# Shaping a minibinder against a Nif3-like protein

The target is a Nif3-like dinuclear metal center hexameric protein from Cellvibrionales: MAVGRDELRTVLDSELRVSAFKDYCPNGLQVEGRDEINVLVSGVTACQALLDRAVALEADAVLVHHGYFWRGEDERLVGMKAKRIRTLLEAGISLFAYHLPLDCHPTLGNNAGLARAMGLQRWQGIDPENTTHPVFCGAFDEGTSLSDIVGRLEHELQREALVVGDPDWVIRSAAWCTGGGQGYIDEAASYGAELFITGEVSEQTIHVAREQGLAFVAAGHHATERFGARSLGQWIAERFGIDHHFVDIDNPA

The starting binder has 85 residues: MKFKLVPAQVSDIPDEEVKKAAKELAKKVNKLYEEGKLTESLEIRLELPENGEIYAQVQSYKGKLYVVFFVENPKGIAQGALKKE

Modelled complex:
């Protein structure tokens, strides 16, 4: 019926192997609210709109992929950050944030969700000796074309993707990294992937794809990172018998 | 033995079960390697005594040769690799 805040923190930190990751933000409980959690709201980013929705839904906790306290961020609680944190504290709402651990989780994570969205049956991290590296890989069935993969992705993500490559190319080997992973395209090429999928694109990414002869898809940073928070929120709700609401605040990036 | 379990693995399945699965896979992989039959196109499928399956294939990464594997049983999945020494 309910879960303790500290129990949930311990369970999630263990399930997501937080202590194994070196990350750009603190993973886990970032803002402490009330002790008992009956209503959980999840979303991609702890923006003001999400927090306002969580207050309206009478949430006890918010779970996000993008929280606060990023490396290099101004430490002071002023302006926009102050307003966000005040909303949480005044409403008694705990904020949980899981970044790289939630990208890398083998079944609940963002990269696993993207694998399923592409129709893959099996996937894994590209570096067999570093399970905290956020690039995944997998193989498609014989005869799978780039257009087949893109069509399925656009349907599952409910947005158009930017695509580089011949739609009739048959794709066997793929690598991917949700979100802002366009910088991994050289690693994907060196691995021998015929397709690299991520959320964002930089101008030079297109030239690398063309010159290296691999297909490239930018499917949306936000769109490719809904999977983790939604799946983890669902998993929590089923495990502890609490209410869960995934709230999607539109973001075209 | 030429291929051994990489310590860094991800698993819903208890570590002991994954190690047992990896030992069975390693026996087959090392035999195939010794016979010159371990190729990049080879897909390996083994059924496990505890109603599980291993799917494995050869993978090169940064100049090193691995056999990567995916174990599935009612408890969940495990992902791992065997590394050529």
């Amino acid at each position: 019926m309910a879960v303790g805040r500290d129990e949930l923190r311990t369970v999630l930190d263990s399930e997501l192997r937080v202590s194994a990751f070196k990350d750009y933000c603190p993973n886990g409980l970032q803002v402490e609210g009330r002790d008992e959690i009956n209503v959980l709201v999840s979303g991609v980013t702890a923006c003001q709109a999400l927090l306002d929705r969580a207050v309206a839904l009478e949430a006890d906790a918010v779970l996000v992929h993008h929280g606060y306290f990023w490396r290099g961020e101004d430490e002071r609680l002023v302006g926009m950050k102050a307003k966000r944190i005040r909303t949480l504290l005044e409403a008694g709402i705990s904020l949980f944030a899981y970044h790289l651990p939630l990208d890398c989780h083998p079944t609940l994570g963002n990269n696993a969700g993207l694998a399923r969205a592409m129709g893959l049956q099996r996937w894994q991290g590209i570096d067999p000796e570093n399970t905290t590296h956020p690039v995944f890989c997998g193989a498609f069935d014989e005869g799978t074309s780039l257009s087949d993969i893109v069509g399925r992705l656009e349907h599952e993500l409910q947005r158009e993707a930017l695509v580089v490559g011949d739609p009739d190319w048959v794709i066997r080997s793929a690598a991917w990294c949700t979100g802002g992973g366009q910088g991994y395209i050289d690693e994907a090429a060196s691995y021998g992937a015929e397709l690299f999928i991520t959320g964002e694109v930089s101008e030079q990414t297109i030239h690398v794809a063309r010159e290296q002869g691999l297909a490239f898809v930018a499917a949306g940073h936000h769109a490719t990172e809904r999977f983790g928070a939604r799946s983890l929120g669902q998993w929590i709700a089923e495990r502890f018998g609490i209410d869960h609401h995934f709230v999607d605040i539109d973001n075209p990036a | 033995m030429k291929f051994k379990l990489v310590p860094a693995q991800v698993s819903d399945i208890p570590d002991e079960e994954v190690k047992k699965a990896a030992k069975e896979l390693a026996k087959k992989v090392n035999k195939l390697y010794e016979e010159g039959k371990l190729t990049e196109s080879l897909e390996i499928r083994l059924e496990l005594p505890e109603n599980g399956e291993i799917y494995a294939q050869v993978q090169s990464y940064k100049g090193k040769l691995y056999v990567v594997f995916f174990v599935e049983n009612p408890k969940g999945i495990a992902q791992g690799a065997l590394k050529k020494e």

The site consists mostly of target loops, especially Arg122 to Thr131 and the pair Pro106 and Thr107, with helices supplying Glu15, Glu187 and Tyr191. The binder meets it with strands 3, 4 and 5 and an N-terminal loop. Below, residues belong to the binder unless identified as the target's.

Nothing here is measured in a lab: both the structures and the effects of substitutions are computed predictions. Each step modifies the baseline, the best design so far, and its substitutions carry forward only if it becomes the new baseline.

## The face of the sheet

Step 1 makes F70Q on strand 4, where Phe70 rests against target Arg122. The substitution is predicted to improve binding and enters the baseline. Gln70 has no lasting target contact, but Val68 now reaches target Pro128, so removing the ring may let the sheet settle differently.

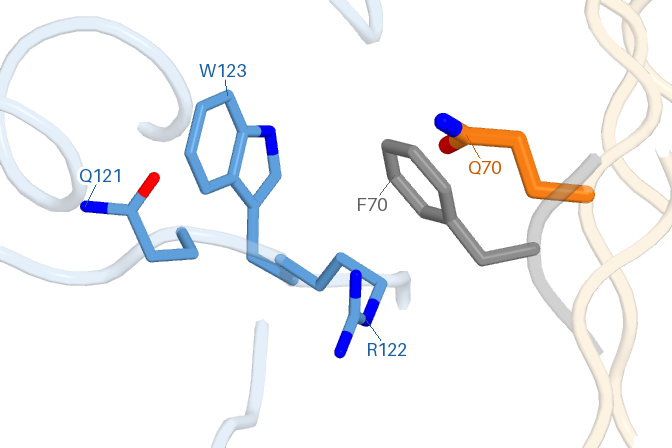
F70Q beside target Gln121, Arg122 and Trp123, with the old side chain gray, the new one orange and target residues blue. Each close-up shows one of several predicted models, with close polar atoms joined by dashes; only those that persist from model to model count as bonds in the text.

In step 2, Q79V replaces a strand 5 glutamine that hydrogen-bonds to the backbone of target Trp123. The calculation disfavors it. Valine only grazes target Pro106, and its side chain cannot form the hydrogen bond, the likely cost.

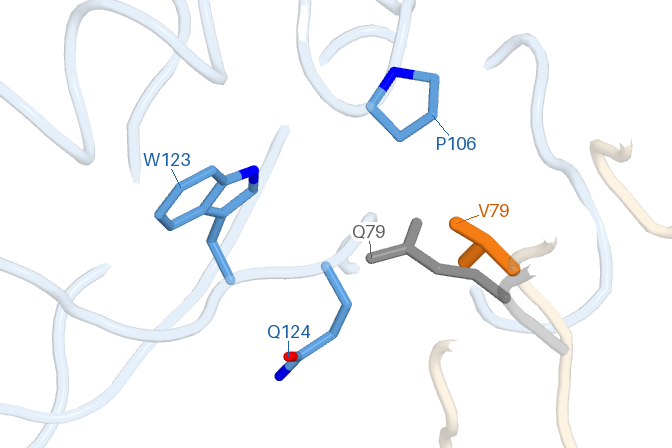
Q79V with target Pro106, Trp123 and Gln124.

Tyr66, on strand 4, lies against target Pro128 and Glu129 and hydrogen-bonds to the latter. Step 3, Y66A, is computed to be strongly unfavorable. The binder can no longer be placed reliably, probably because a methyl group replaces neither the ring's surface nor its hydroxyl.

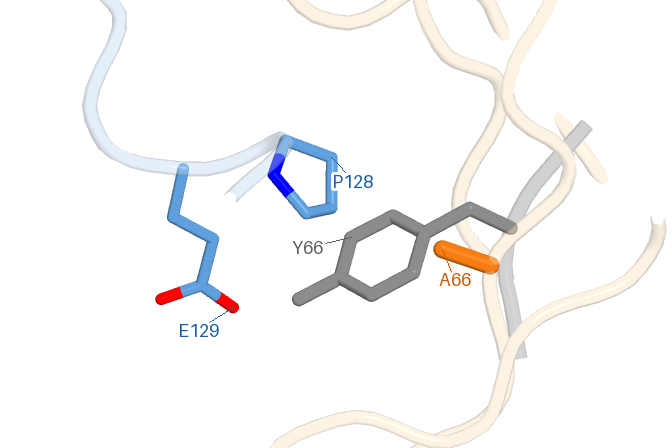
Y66A with target Pro128 and Glu129.

Step 4 makes Q59F/Y61L on strand 3. Gln59 hydrogen-bonds to the target's Gln124 and Ile126 backbone and touches its Tyr191; Tyr61 covers target Ile126, Asp127 and Pro128 and hydrogen-bonds to target Glu187. The pair is predicted to impair binding severely, leaving no dependable pose. Lost polar contacts at either position could be responsible.

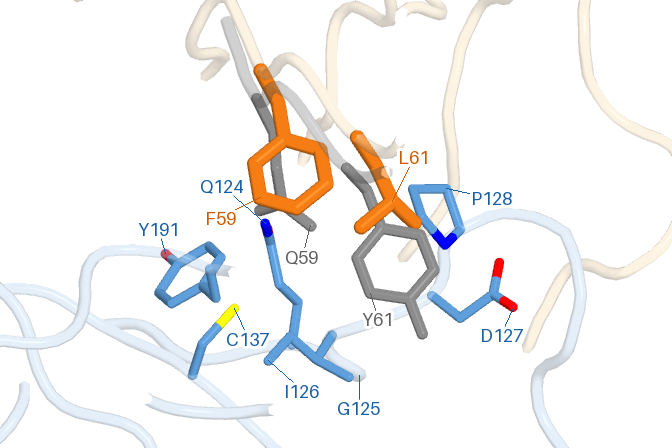
Q59F/Y61L with target Gln124 through Pro128 and Tyr191.

Step 5, V10E/Q59R/Q79M, changes the hydrogen-bonding Gln59 and Gln79 along with Val10, a loop residue nestled against target Pro106 and Thr131. The combination is disfavored by the calculation. Glu10 loses those contacts, while Arg59 bonds to the target backbone at Gly125 and Ile126. Met79 touches target Pro106, Trp123 and Gln124 without a hydrogen bond. The losses at 10 and 79 are plausible causes, though neither is isolated.

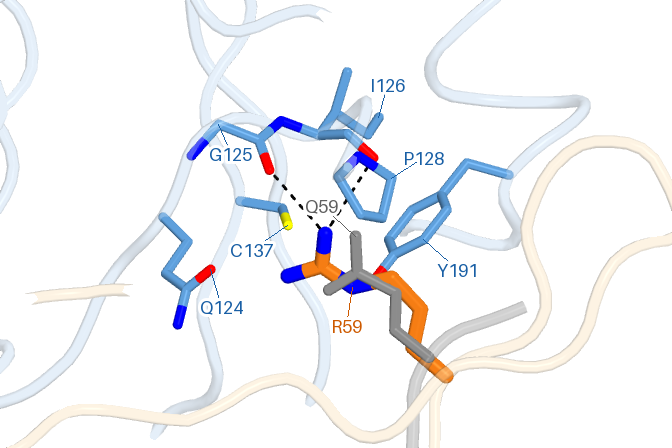
Q59R with target Gln124, Gly125, Ile126 and Tyr191.

In step 6, Q9W/V10S/Y66L alters Gln9, which skims target Thr131, its neighbor Val10, and the ring over target Pro128 and Glu129. It is computed to be highly unfavorable, and the binder's placement becomes uncertain. Given step 3, losing Tyr66 may suffice, although the loop substitutions could contribute.

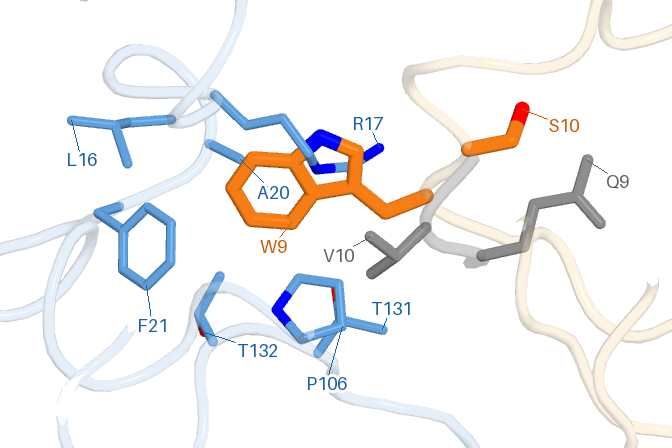
Q9W/V10S overlaid on the earlier pose, near target Arg17, Pro106 and Thr131.

Step 7, Y55R/Y61E, replaces two strand 3 tyrosines: Tyr55 brushes target Arg122, and Tyr61 spans target Ile126 to Pro128. The calculation strongly disfavors this pair and finds no convincing pose. Repulsion may compound the loss of the rings, since Arg55 would approach target Arg122, and Glu61 target Asp127 and Glu187.

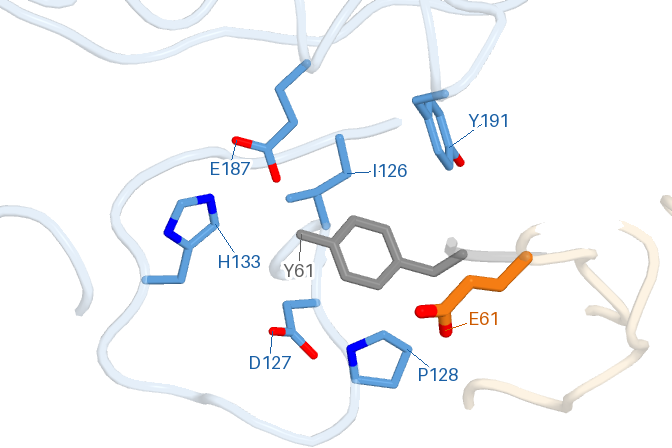
Y61E overlaid on the earlier pose, near target Asp127, Pro128 and Glu187.

## Around target Glu187 and Pro128

Step 8 makes K62R in the loop after strand 3, where Lys62 has no persistent target partner. Predicted binding is essentially unchanged, and the baseline keeps lysine. Arginine preserves the charge and just reaches target Glu187, apparently too lightly to matter.

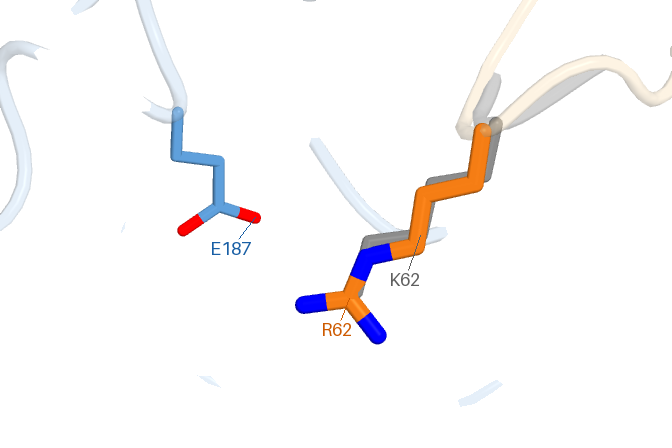
K62R with target Glu187.

Step 9, Y61W, enlarges the ring that covers target Ile126 to Pro128 and bonds to target Glu187. The substitution is computed to be about neutral, so tyrosine stays. Tryptophan covers the same stretch, leans on target Glu187 and Tyr191, and hydrogen-bonds to target Asp127 instead. Either aromatic with a hydrogen-bond donor seems to suit this spot.

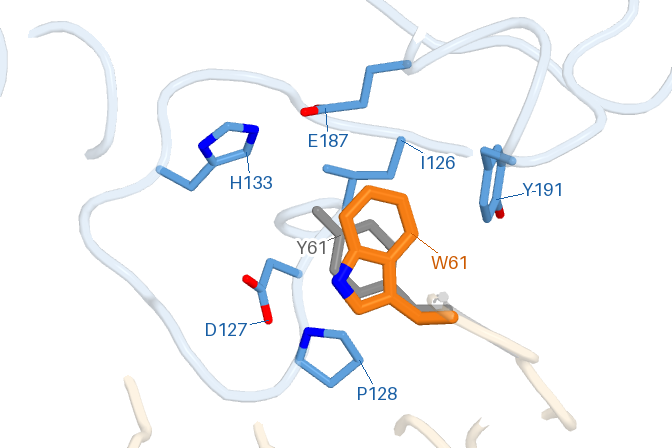
Y61W with target Ile126, Asp127, Pro128, Glu187 and Tyr191.

Ala81, on strand 5, makes only glancing contact with target Pro128. Step 10, A81M, is predicted to impair binding greatly. Methionine presses against target Pro128 and Glu129, while Val6 loses its contact with that glutamate. The added bulk may displace neighboring parts of the interface.

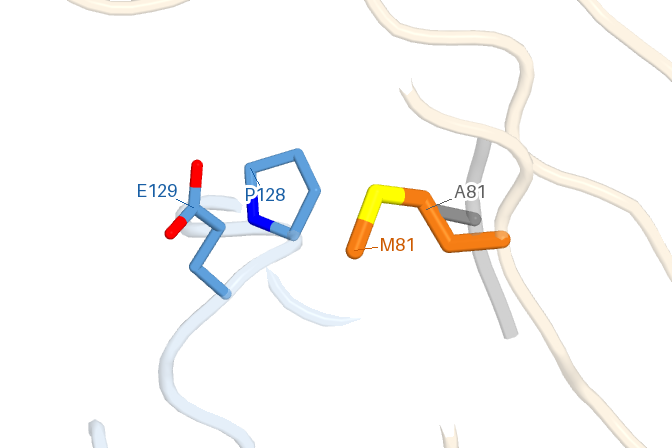
A81M with target Pro128 and Glu129.

## The sheet and the N-terminal loop

Step 11, V29A/Q79M, pairs a helix 1 position lacking steady target contact with the glutamine bonded to target Trp123. It is computed to be unfavorable. Ala29 stays out of the interface, and Met79 touches target Pro106 and Trp123. The missing hydrogen bond is again a likely cause, though an effect of Ala29 on the fold is possible.

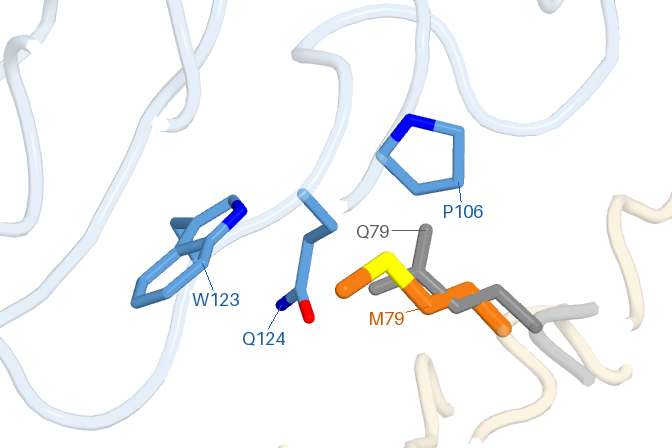
Q79M with target Pro106, Trp123 and Gln124.

Step 12 makes A8E/D12Q/Y55F. In the loop, Ala8 lightly meets target Pro128, Glu129 and Thr131, and Asp12 sits near the like-charged target Glu15; on strand 3, Tyr55 brushes target Arg122. The set is favored by the calculation and becomes the baseline. Glu8 forms a salt bridge with target Arg17, lies along target Glu129 to Thr131, and hydrogen-bonds to that threonine's backbone and side chain. Gln12 bonds to target Thr107, and Phe55 rests more fully on target Arg122. New hydrogen bonds, relieved repulsion and closer packing may all help, but their shares cannot be separated.

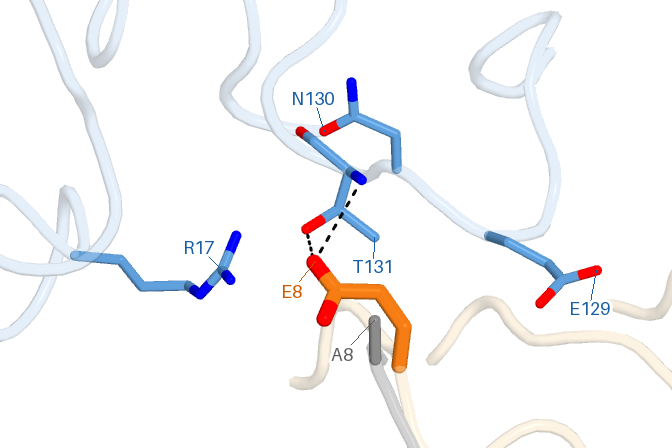
A8E with target Arg17, Glu129, Asn130 and Thr131.

Step 13, Y61I, puts a branched aliphatic residue in place of the ring spanning target Ile126 to Pro128. The calculation disfavors it heavily. Ile61 retains only target Pro128, Gln59 loses target Ile126 and Tyr191, and Val68 loses target Pro128. Since tryptophan is tolerated, a broad ring with a polar group probably supports this whole patch.

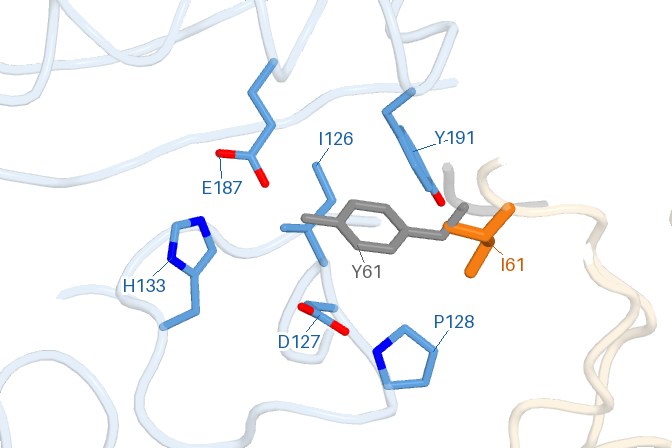
Y61I with target Ile126, Asp127, Pro128 and Glu187.

In step 14, V6R/F55W/Q57K changes loop residue Val6, against target Glu129; Phe55, against target Arg122; and Gln57 on strand 3, just touching target Gln124. The trio is predicted to impair binding. Arg6 gains a salt bridge with target Glu129, Trp55 keeps the arginine contact, and Lys57 remains peripheral. However, Glu8 loses its packing against target Glu129, as does Gln79 against target Gln124, which may outweigh the new charge pair.

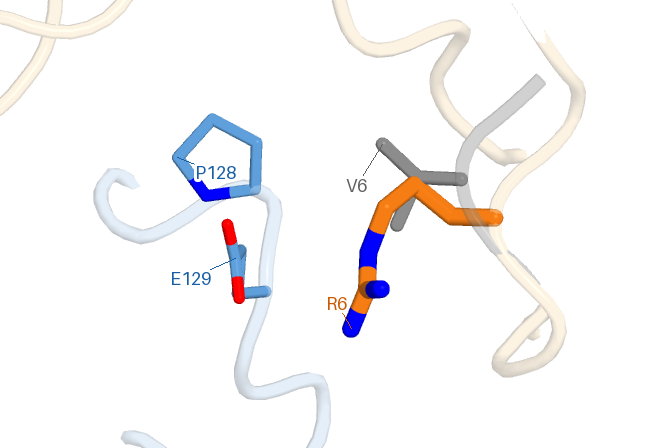
V6R with target Pro128 and Glu129.

## Around target Gln124 and Thr131

Step 15 makes Q9V/Q59V. Gln9 skims target Arg17 and Thr131, while Gln59 hydrogen-bonds to the target's Gln124, Tyr191 and Ile126 backbone. The pair is computed to be favorable and is carried forward. Val9 merely grazes target Thr131, and Val59 target Tyr191, but the Gly80 backbone gains a hydrogen bond to target Gln124. A compact, strand-favoring residue at 59 may allow this fit, although Val9 could also be responsible for the gain.

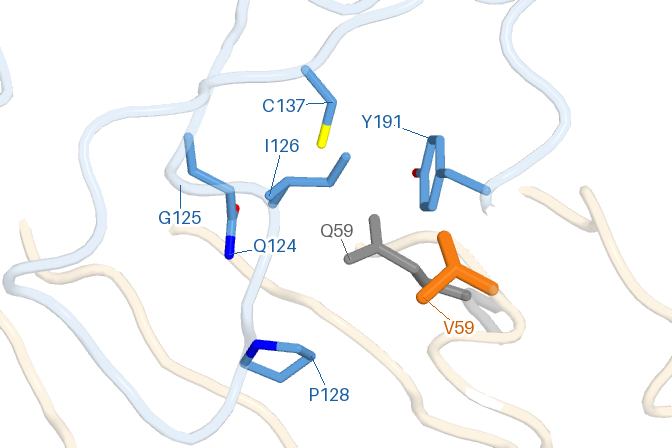
Q59V with target Gln124, Ile126 and Tyr191.

Step 16, T39P/Q57L/Q79L, changes loop residue Thr39 and Gln57, neither in steady contact, plus Gln79, which engages target Trp123 and Gln124. Predicted binding is sharply impaired. Pro39 and Leu57 find no partner, and Leu79 sits against target Pro106 and Gln124 without the hydrogen bond. Gly80 loses its bond too, and Glu8 loses the target's Asn130 and Thr131 backbone, suggesting a shift across the interface.

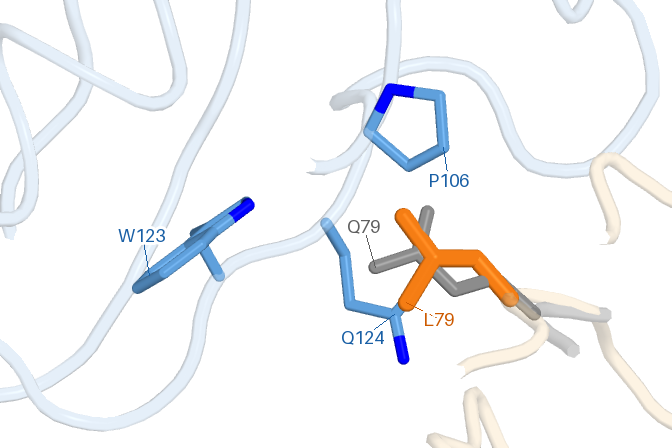
Q79L, from the triple substitution, with target Pro106, Trp123 and Gln124.

Step 17 makes Q79L alone, removing the amide bonded to target Trp123. It is disfavored by the calculation, though less severely than the triple. Leucine makes the same contacts, and the losses at Glu8 and Gly80 recur, while Gln70 gains contact with target Arg122. Q79L thus suffices for those losses, and T39P, Q57L or both probably add a further penalty.

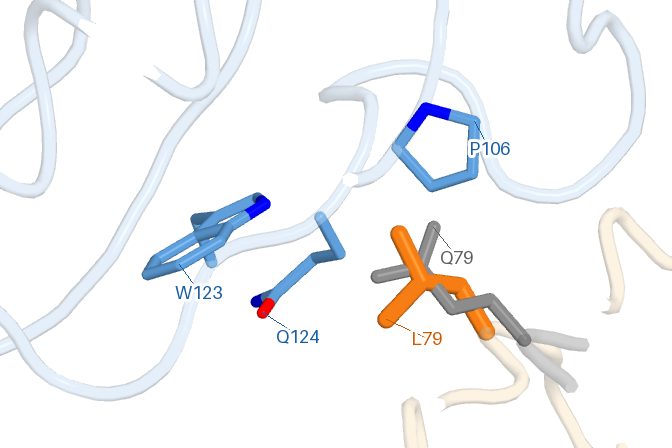
Q79L alone with target Pro106, Trp123 and Gln124.

Step 18, V9T, swaps a methyl for a hydroxyl on the loop residue grazing target Thr131. The substitution is computed to be unfavorable, so valine stays. Thr9 has no lasting target contact, a difference too small to explain the result.

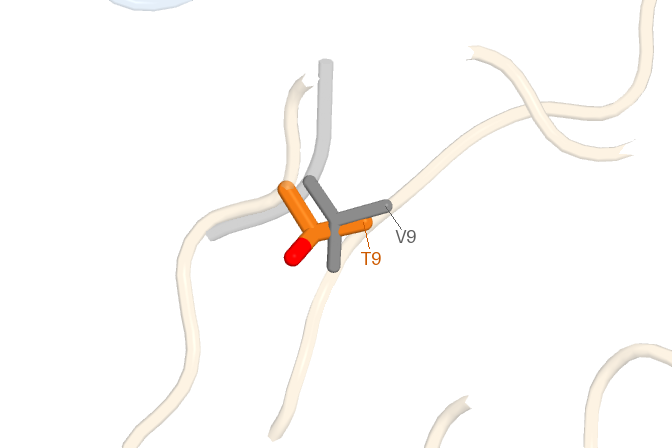
V9T, with no target residue near enough to draw.

## What the target asks of a binder

The best design is the baseline from step 15, carrying A8E/Q9V/D12Q/Y55F/Q59V/F70Q. The calculation strongly favors it over the start, and its interface is predicted with confidence.

Its sequence is: MKFKLVPEVVSQIPDEEVKKAAKELAKKVNKLYEEGKLTESLEIRLELPENGEIFAQVVSYKGKLYVVFQVENPKGIAQGALKKE

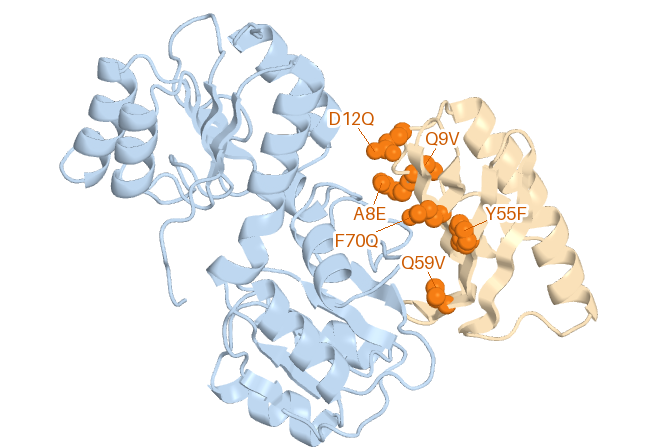
The final complex, with the target pale blue, the binder pale orange and side chains that differ from the start as orange spheres.

The predictions favor an interface built on aromatic rings over target Ile126 to Glu129: tyrosine or tryptophan at 61 and tyrosine at 66, each combining packing with a hydrogen bond. At 79 they favor glutamine, whose amide bonds to the target Trp123 backbone. Val6, Val10, Val68 and Ile77 supply surrounding packing, and Lys83 pairs with target Glu129.

Glu8, Gln12 and Phe55 are favored as a group, as are Val9 and Val59, with valine also preferred to threonine at 9. The predictions argue against removing either central ring, putting a hydrophobic side chain at 79, or crowding position 81 with something as large as methionine.